Researcher: The starting design is a nanobody against the bacterial ATP synthase epsilon chain.

Target: MAAYQCDIVTPEAQLYSSEAEMVVVPGVEGEMGFLKGHEPLVSALADGDVRIKNPGSDEVTHIVVQGGYVQVSGHKVIILADRAKAKADIDVADAKAKLADVEAKLAGMSAEEAAKTTLPADKAWYEVLVKVAQAA

Starting binder: EVQLVESGGGLVQPGRSLTLSCAASGFTFSLYLMGWYRQAPGKQRELVAAILLTRTLYADSVKGRFTISRDNAKNSIYLQMNSLRPEDTALYYCARGYGGGLSGGDTYWGQGTQVTVSS

Predicted complex (target, then binder):
Amino acid sequence: MAAYQCDIVTPEAQLYSSEAEMVVVPGVEGEMGFLKGHEPLVSALADGDVRIKNPGSDEVTHIVVQGGYVQVSGHKVIILADRAKAKADIDVADAKAKLADVEAKLAGMSAEEAAKTTLPADKAWYEVLVKVAQAA
Amino acid sequence: EVQLVESGGGLVQPGRSLTLSCAASGFTFSLYLMGWYRQAPGKQRELVAAILLTRTLYADSVKGRFTISRDNAKNSIYLQMNSLRPEDTALYYCARGYGGGLSGGDTYWGQGTQVTVSS
């Protein structure tokens, strides 16, 4: 199967840059899969698991993203996200502890106060990390 | 054919502001990530800012000082550069695509516009 470039980029780093045979993304209206030569497309992503099939392997790389957009062309898929983390790098106990800390901070706030912080986004982030890490 | 034409560069004093513009043609502008890169003499070209739809990305060295924006009706992107410093002196390039990947064919570059920040 033909390979093409997949990049996943956050404000802090280019988290992933490698060839892929297939990329599946959590589009806001459902999962979308891309192969080399796909018609140009841009879409918002739901928070969730990006799955990348590596060339010449049965293995799938899993990258969790938050706040993502995808740009597809015939030669490349670019995902620009606020946050990204490889599933393999998730420490579930740490993510659960951080989720509990964020929830405790939010419990002392109004929705209006919380909206001025990163805490709602932090909560959603740790929730999706735990969810993806516990999925088999 | 993809064309990217930068404008707005010049000589400015430290602390002043400058706005760069890039007019694009030859492709469906709204479907692509656009960005500004810069290259100072003797240095590698580096990302300054990128934009896809409403999502933006900035180099750490320019956060809080520079703002990228796009106008799909005019097929243009802009870079508002505030609080300019001598280290911002560089040739600034408009680009279609993200230059950190392995693709040789997806990133297109303009000719560049010079920004010089000096007393």

How does it sit?

Modeller: Every structure and change in binding here is computed, not measured. Numbering is sequential along each chain.

The binder lies mostly across the target's strands. In CDR1, Leu31 touches target Pro40, while Tyr32 and the Leu33 backbone meet target Gln71. In CDR2, Leu52, Leu53 and Leu57 cover target Pro11, Val42, Tyr69 and Leu80, and Arg55 forms a salt bridge with target Asp82. In CDR3, Tyr98 rests on target Val9 and Asp106 hydrogen-bonds to target Ser73.

Researcher: Is the first trial, L31I with R55H, going to bind worse?

Modeller: Yes, it is predicted to. Isoleucine branches closer to the backbone beside target Pro40, and the shorter, mostly neutral histidine probably loses the salt bridge. Either substitution could be responsible.

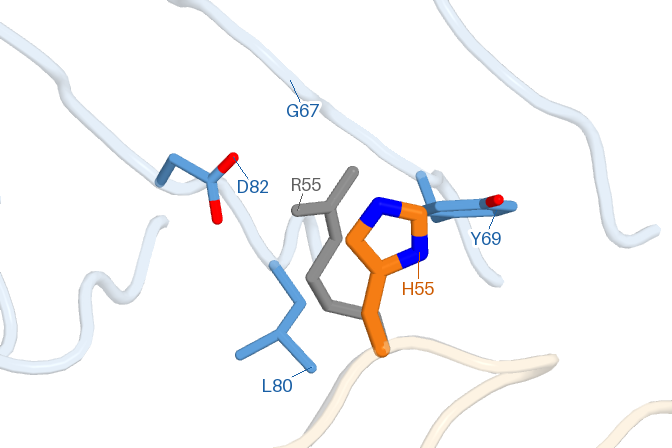
R55H overlaid on the earlier pose near target Tyr69 and Asp82, with the old side chain gray, the new orange and the target blue. Only one of the repeated predictions is pictured each time, with dashes for its possible hydrogen bonds; the text follows the consensus of the predictions, so the two can differ.

Researcher: What does Y32F do to affinity?

Modeller: It reduces predicted affinity. The variant has no reliable pose, but the missing hydroxyl may suit polar target Gln71, which Tyr32 lies against.

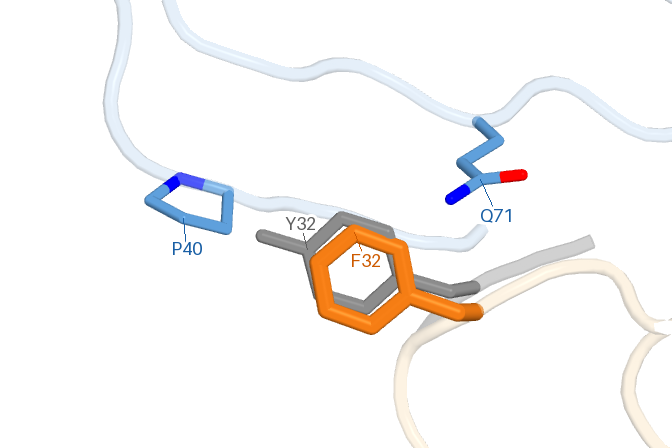
Y32F beside target Pro40 and Gln71.

Researcher: Does L57D make the binder stick better?

Modeller: No, modelled binding is worse. Leu57 covers target Pro11 and Leu80, nonpolar partners unlikely to compensate a carboxylate for shedding its water.

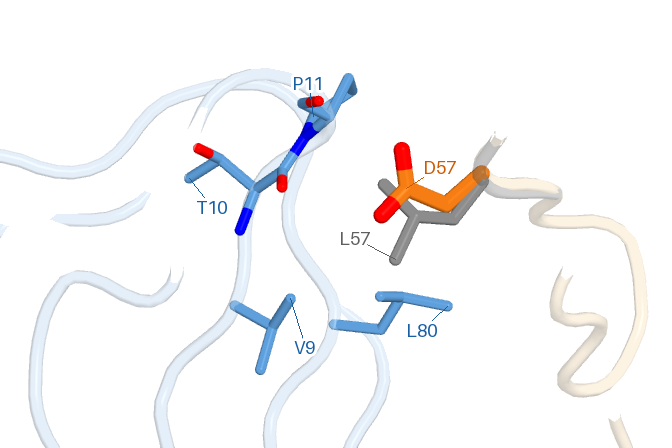
L57D overlaid on the earlier pose near target Pro11 and Leu80.

Researcher: Will the R55F variant bind worse?

Modeller: Yes, in this prediction. Phenylalanine can supply neither arginine's salt bridge to target Asp82 nor its hydrogen bond to the target's Gly67 backbone, and here nothing appears to compensate.

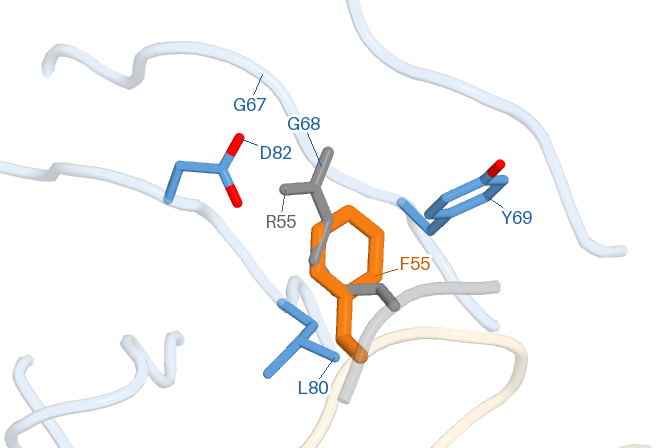
R55F near target Gly67, Tyr69 and Asp82.

Researcher: How do R55I and L57P together affect affinity?

Modeller: Computed affinity falls. Isoleucine cannot make Arg55's polar bonds, and proline may distort the backbone where Leu57 meets target Pro11 and Leu80. Their effects cannot be separated.

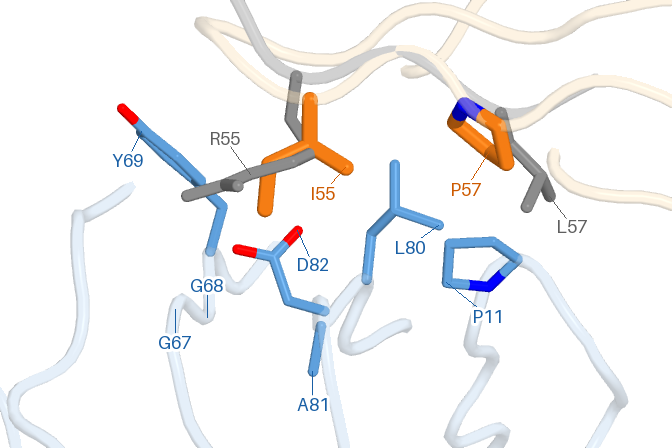
R55I and L57P overlaid on the earlier pose near target Pro11, Leu80 and Asp82.

Researcher: Does S30G improve binding?

Modeller: No, it is expected to weaken it. Ser30 in CDR1 only grazes target Val42, so contacts explain little. Glycine may loosen the loop.

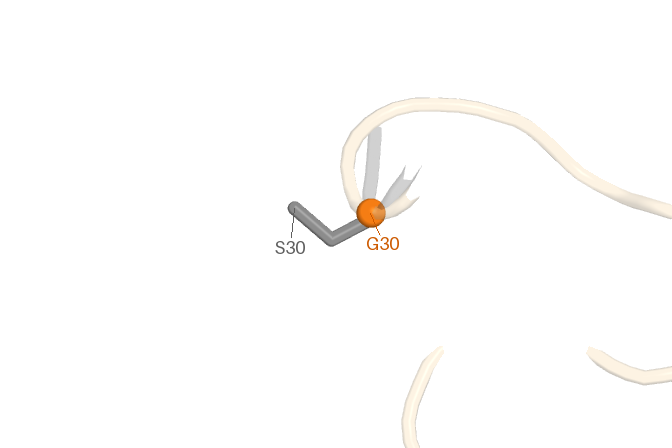
S30G, with no target residue close enough to draw.

Researcher: Is L102N going to bind worse?

Modeller: No, it is predicted to bind better, and becomes the running best. Neither side chain holds a steady target contact at this CDR3 position, but binder Tyr98 gains packing against target Asp7. The benefit may be indirect, through the loop's shape.

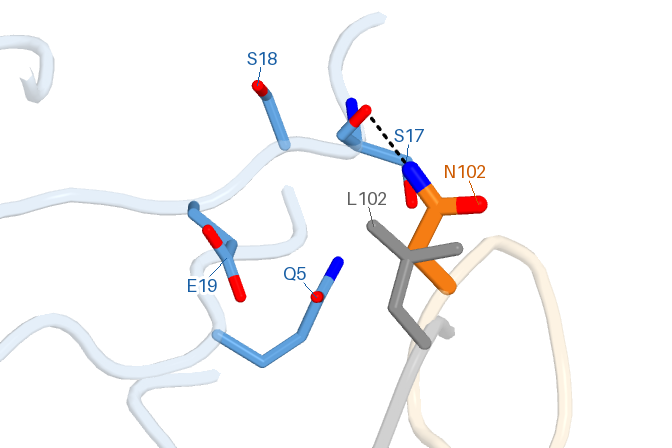
L102N near target Gln5 and Ser17.

Researcher: What does Y98G do to affinity?

Modeller: It sharply reduces predicted affinity. Tyr98 lies against target Asp7, Val9, Gln14 and Ile78, and hydrogen-bonds to Gln14. Glycine removes that whole side chain, and may also unsettle the backbone hydrogen bond to target Lys76.

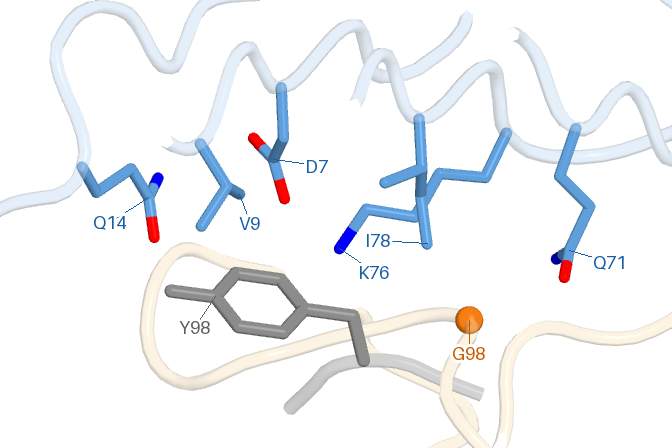
Y98G among target Asp7, Val9, Gln14 and Ile78.

Researcher: Do L53V and G99L together make it stick better?

Modeller: Yes, modelled binding improves greatly, and both join the running best. The smaller Val53 keeps target Tyr69 but gives up Val42, while binder position 99 has no stable contact before or after. Binder Arg55 trades its hydrogen bond to target Gly67 for packing against Gly68 and Asp82. Valine may let CDR2 resettle, or leucine may stiffen CDR3, but neither can be credited alone.

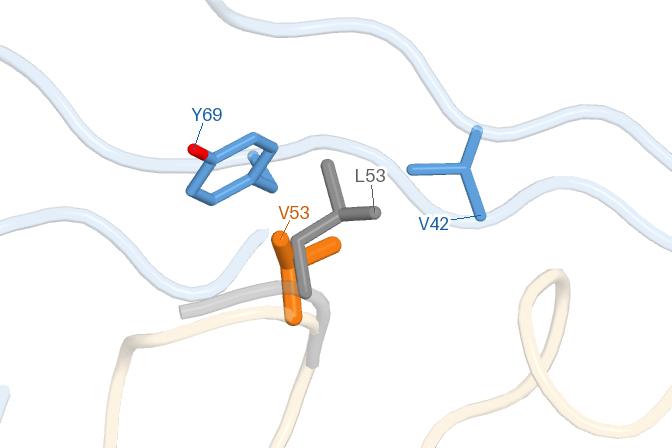
L53V beside target Val42 and Tyr69.

Researcher: Will R55F with Y98R bind worse?

Modeller: Yes, far worse by prediction. The pair removes both the salt bridge to target Asp82 and the aromatic ring over target Val9 and Ile78. This trial alone cannot apportion the loss.

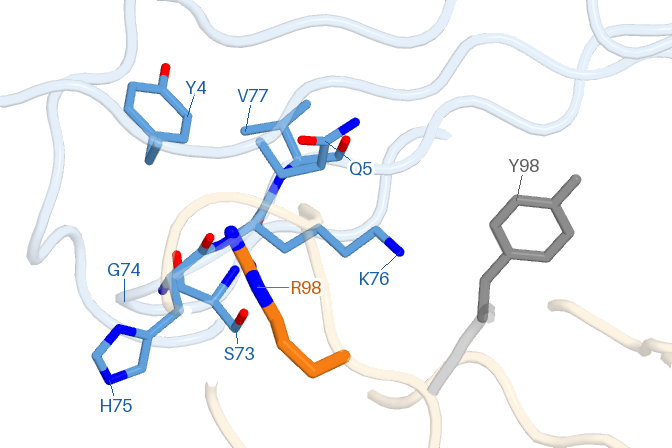
Y98R overlaid on the earlier pose near target Gln5, His75 and Lys76.

Researcher: How does D106Y change affinity?

Modeller: Computed affinity drops steeply. Asp106 hydrogen-bonds to target Ser73 and leans on His75. That polar edge probably suits a compact carboxylate better than a bulky ring.

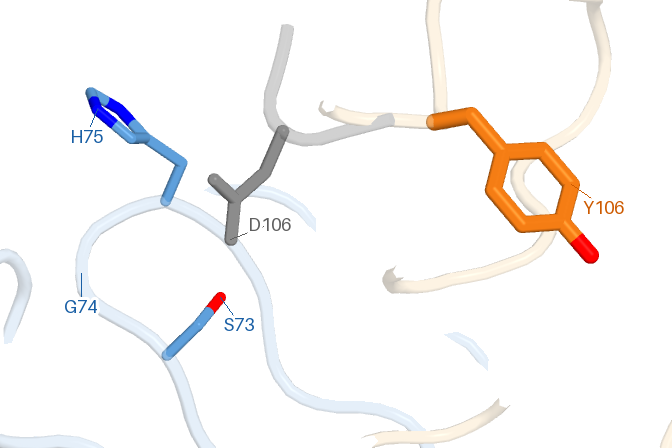
D106Y overlaid on the earlier pose near target Ser73 and His75.

Researcher: Do Y32I and G101H improve binding?

Modeller: No, predicted binding is much worse. Tyr32 now rests on target Pro40, and Gly101 just brushes target Gln14 and Ser17. Losing the flat ring, crowding CDR3, or both could explain it.

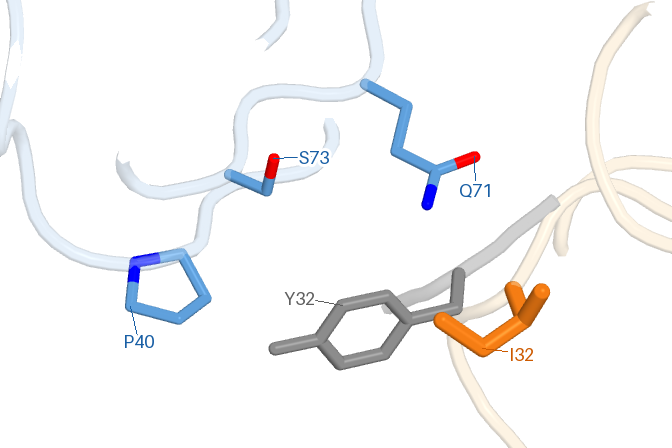
Y32I near target Pro40 and Gln71.

Researcher: Is L31T with R55Y going to bind worse?

Modeller: Yes, far worse in the model, and the pose changes. Leu31 covers target Pro40 and Val42, whereas Thr31 scarcely reaches target Pro11. Tyr55 keeps target Leu80 but leaves Tyr69 and Asp82 for Val9 and a hydrogen bond to Gln14. Either substitution might drive the move.

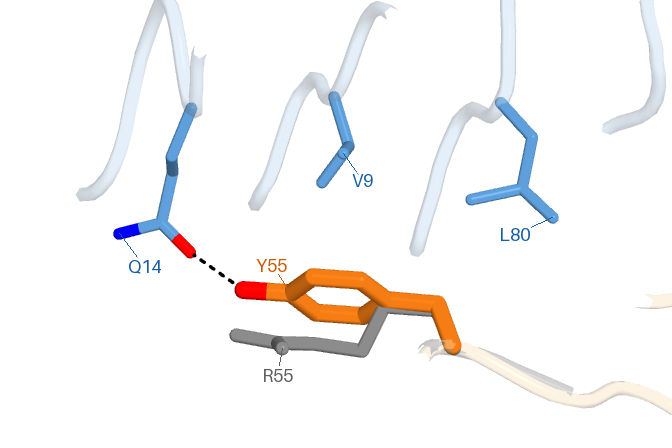
R55Y near target Val9, Gln14 and Leu80, with the old binder overlaid on the new pose.

Researcher: What does T54Y do to affinity?

Modeller: It greatly lowers expected affinity. Thr54 only skims target Tyr69, so lost contact is an unlikely explanation. The CDR2 turn may not accommodate a large ring.

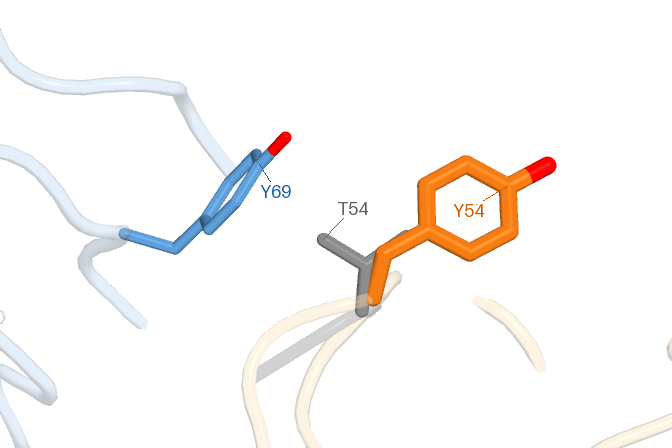
T54Y beside target Tyr69.

Researcher: Does L31D make it stick better?

Modeller: No, modelled binding is far worse. Aspartate replaces leucine's nonpolar contact with target Pro40 and Val42 with a charge that is probably costly to bury.

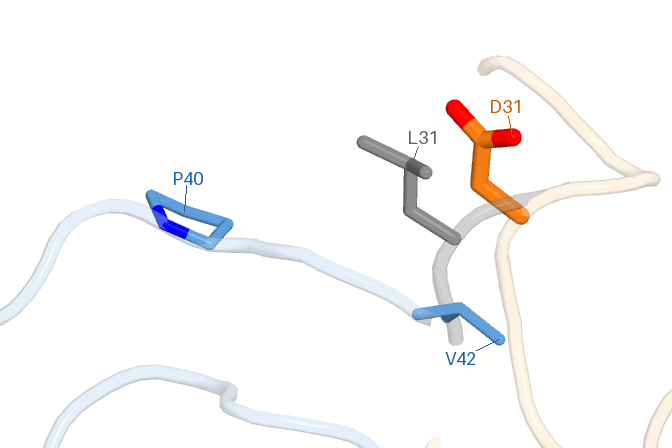
L31D beside target Pro40 and Val42.

Researcher: Will R55F alone, on the current running best, bind worse?

Modeller: No, it is predicted to bind better, and is carried forward. Phe55 loses the salt bridge but keeps arginine's packing against target Gly68, Tyr69, Leu80 and Asp82, adding Pro11 and Ala81. Binder Leu33 gains contact with target Leu80 as binder Leu57 loses it.

The same substitution hurts the starting design, so its value depends on the intervening changes. Perhaps arginine is easier to replace once its bond to target Gly67 is gone. This result also points to Y98R as the liability in the earlier pair.

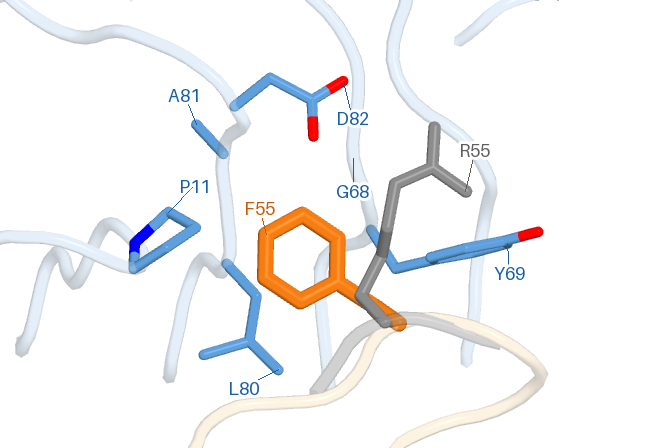
R55F among target Pro11, Tyr69, Leu80 and Ala81.

Researcher: What does L57V do to affinity?

Modeller: Predicted affinity falls sharply. Leu57 now touches target Val9, and the shorter valine may not reach it, though no dependable pose confirms this.

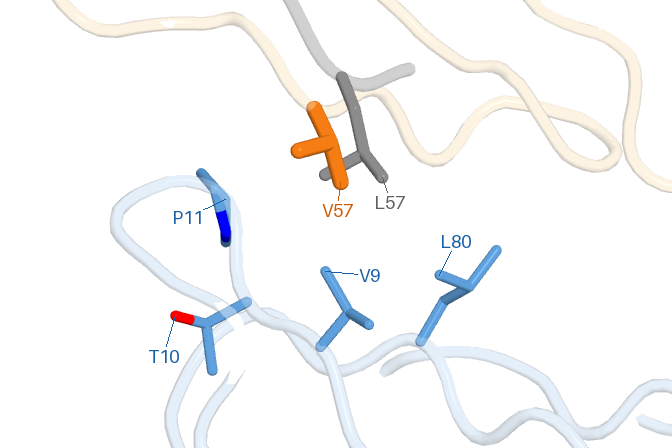
L57V near target Val9 and Pro11.

Researcher: Does Y98F improve binding?

Modeller: No, computed binding is worse. Phe98 keeps the contact with target Val9 and the backbone bond to Lys76, but loses the Gln14 hydrogen bond and Ile78 packing. The hydroxyl appears to help seat the ring.

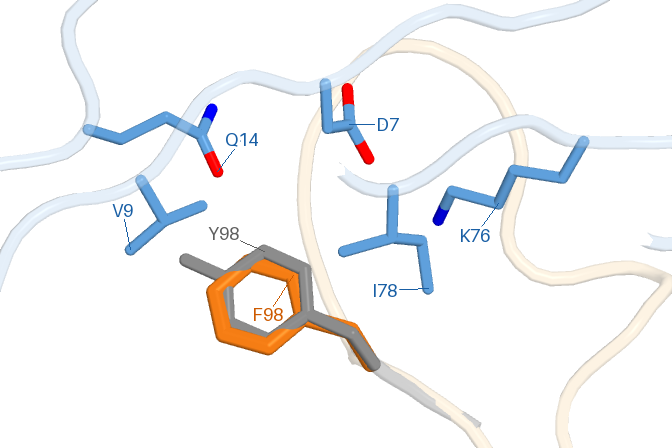
Y98F near target Val9, Gln14 and Ile78.

Researcher: Which design is best overall?

Modeller: The one carrying L53V, R55F, G99L and L102N. It is predicted to bind far better than the start, with a confidently modelled interface in which Asn102 now hydrogen-bonds to target Gln5.

Final binder: EVQLVESGGGLVQPGRSLTLSCAASGFTFSLYLMGWYRQAPGKQRELVAAILVTFTLYADSVKGRFTISRDNAKNSIYLQMNSLRPEDTALYYCARGYLGGNSGGDTYWGQGTQVTVSS

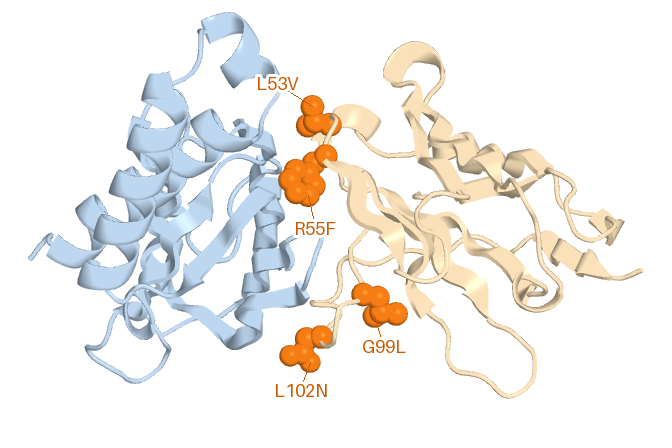
The final complex, with the target pale blue, the binder pale orange and side chains that differ from the start as orange spheres.

Researcher: What does this target want from a binder?

Modeller: The predictions favor nonpolar coverage with polar bonds at its edge. Binder Leu31 and Tyr32 cover target Pro40, while binder Leu52, Val53 and Phe55 gather around target Tyr69, and binder Leu57 reaches target Val9. Phenylalanine at 55 is favored only with the other retained substitutions present; in the starting design, arginine does better.

In CDR3, they favor tyrosine at 98, with its ring on target Val9 and Ile78 and its hydroxyl available to Gln14, plus small polar side chains at 102 and 106 for target Gln5 and Ser73.

They argue against negative charge at binder positions 31 and 57, a shorter side chain at 57, bulky rings at 54 and 106, glycine at 30, and replacing the tyrosine at either 32 or 98.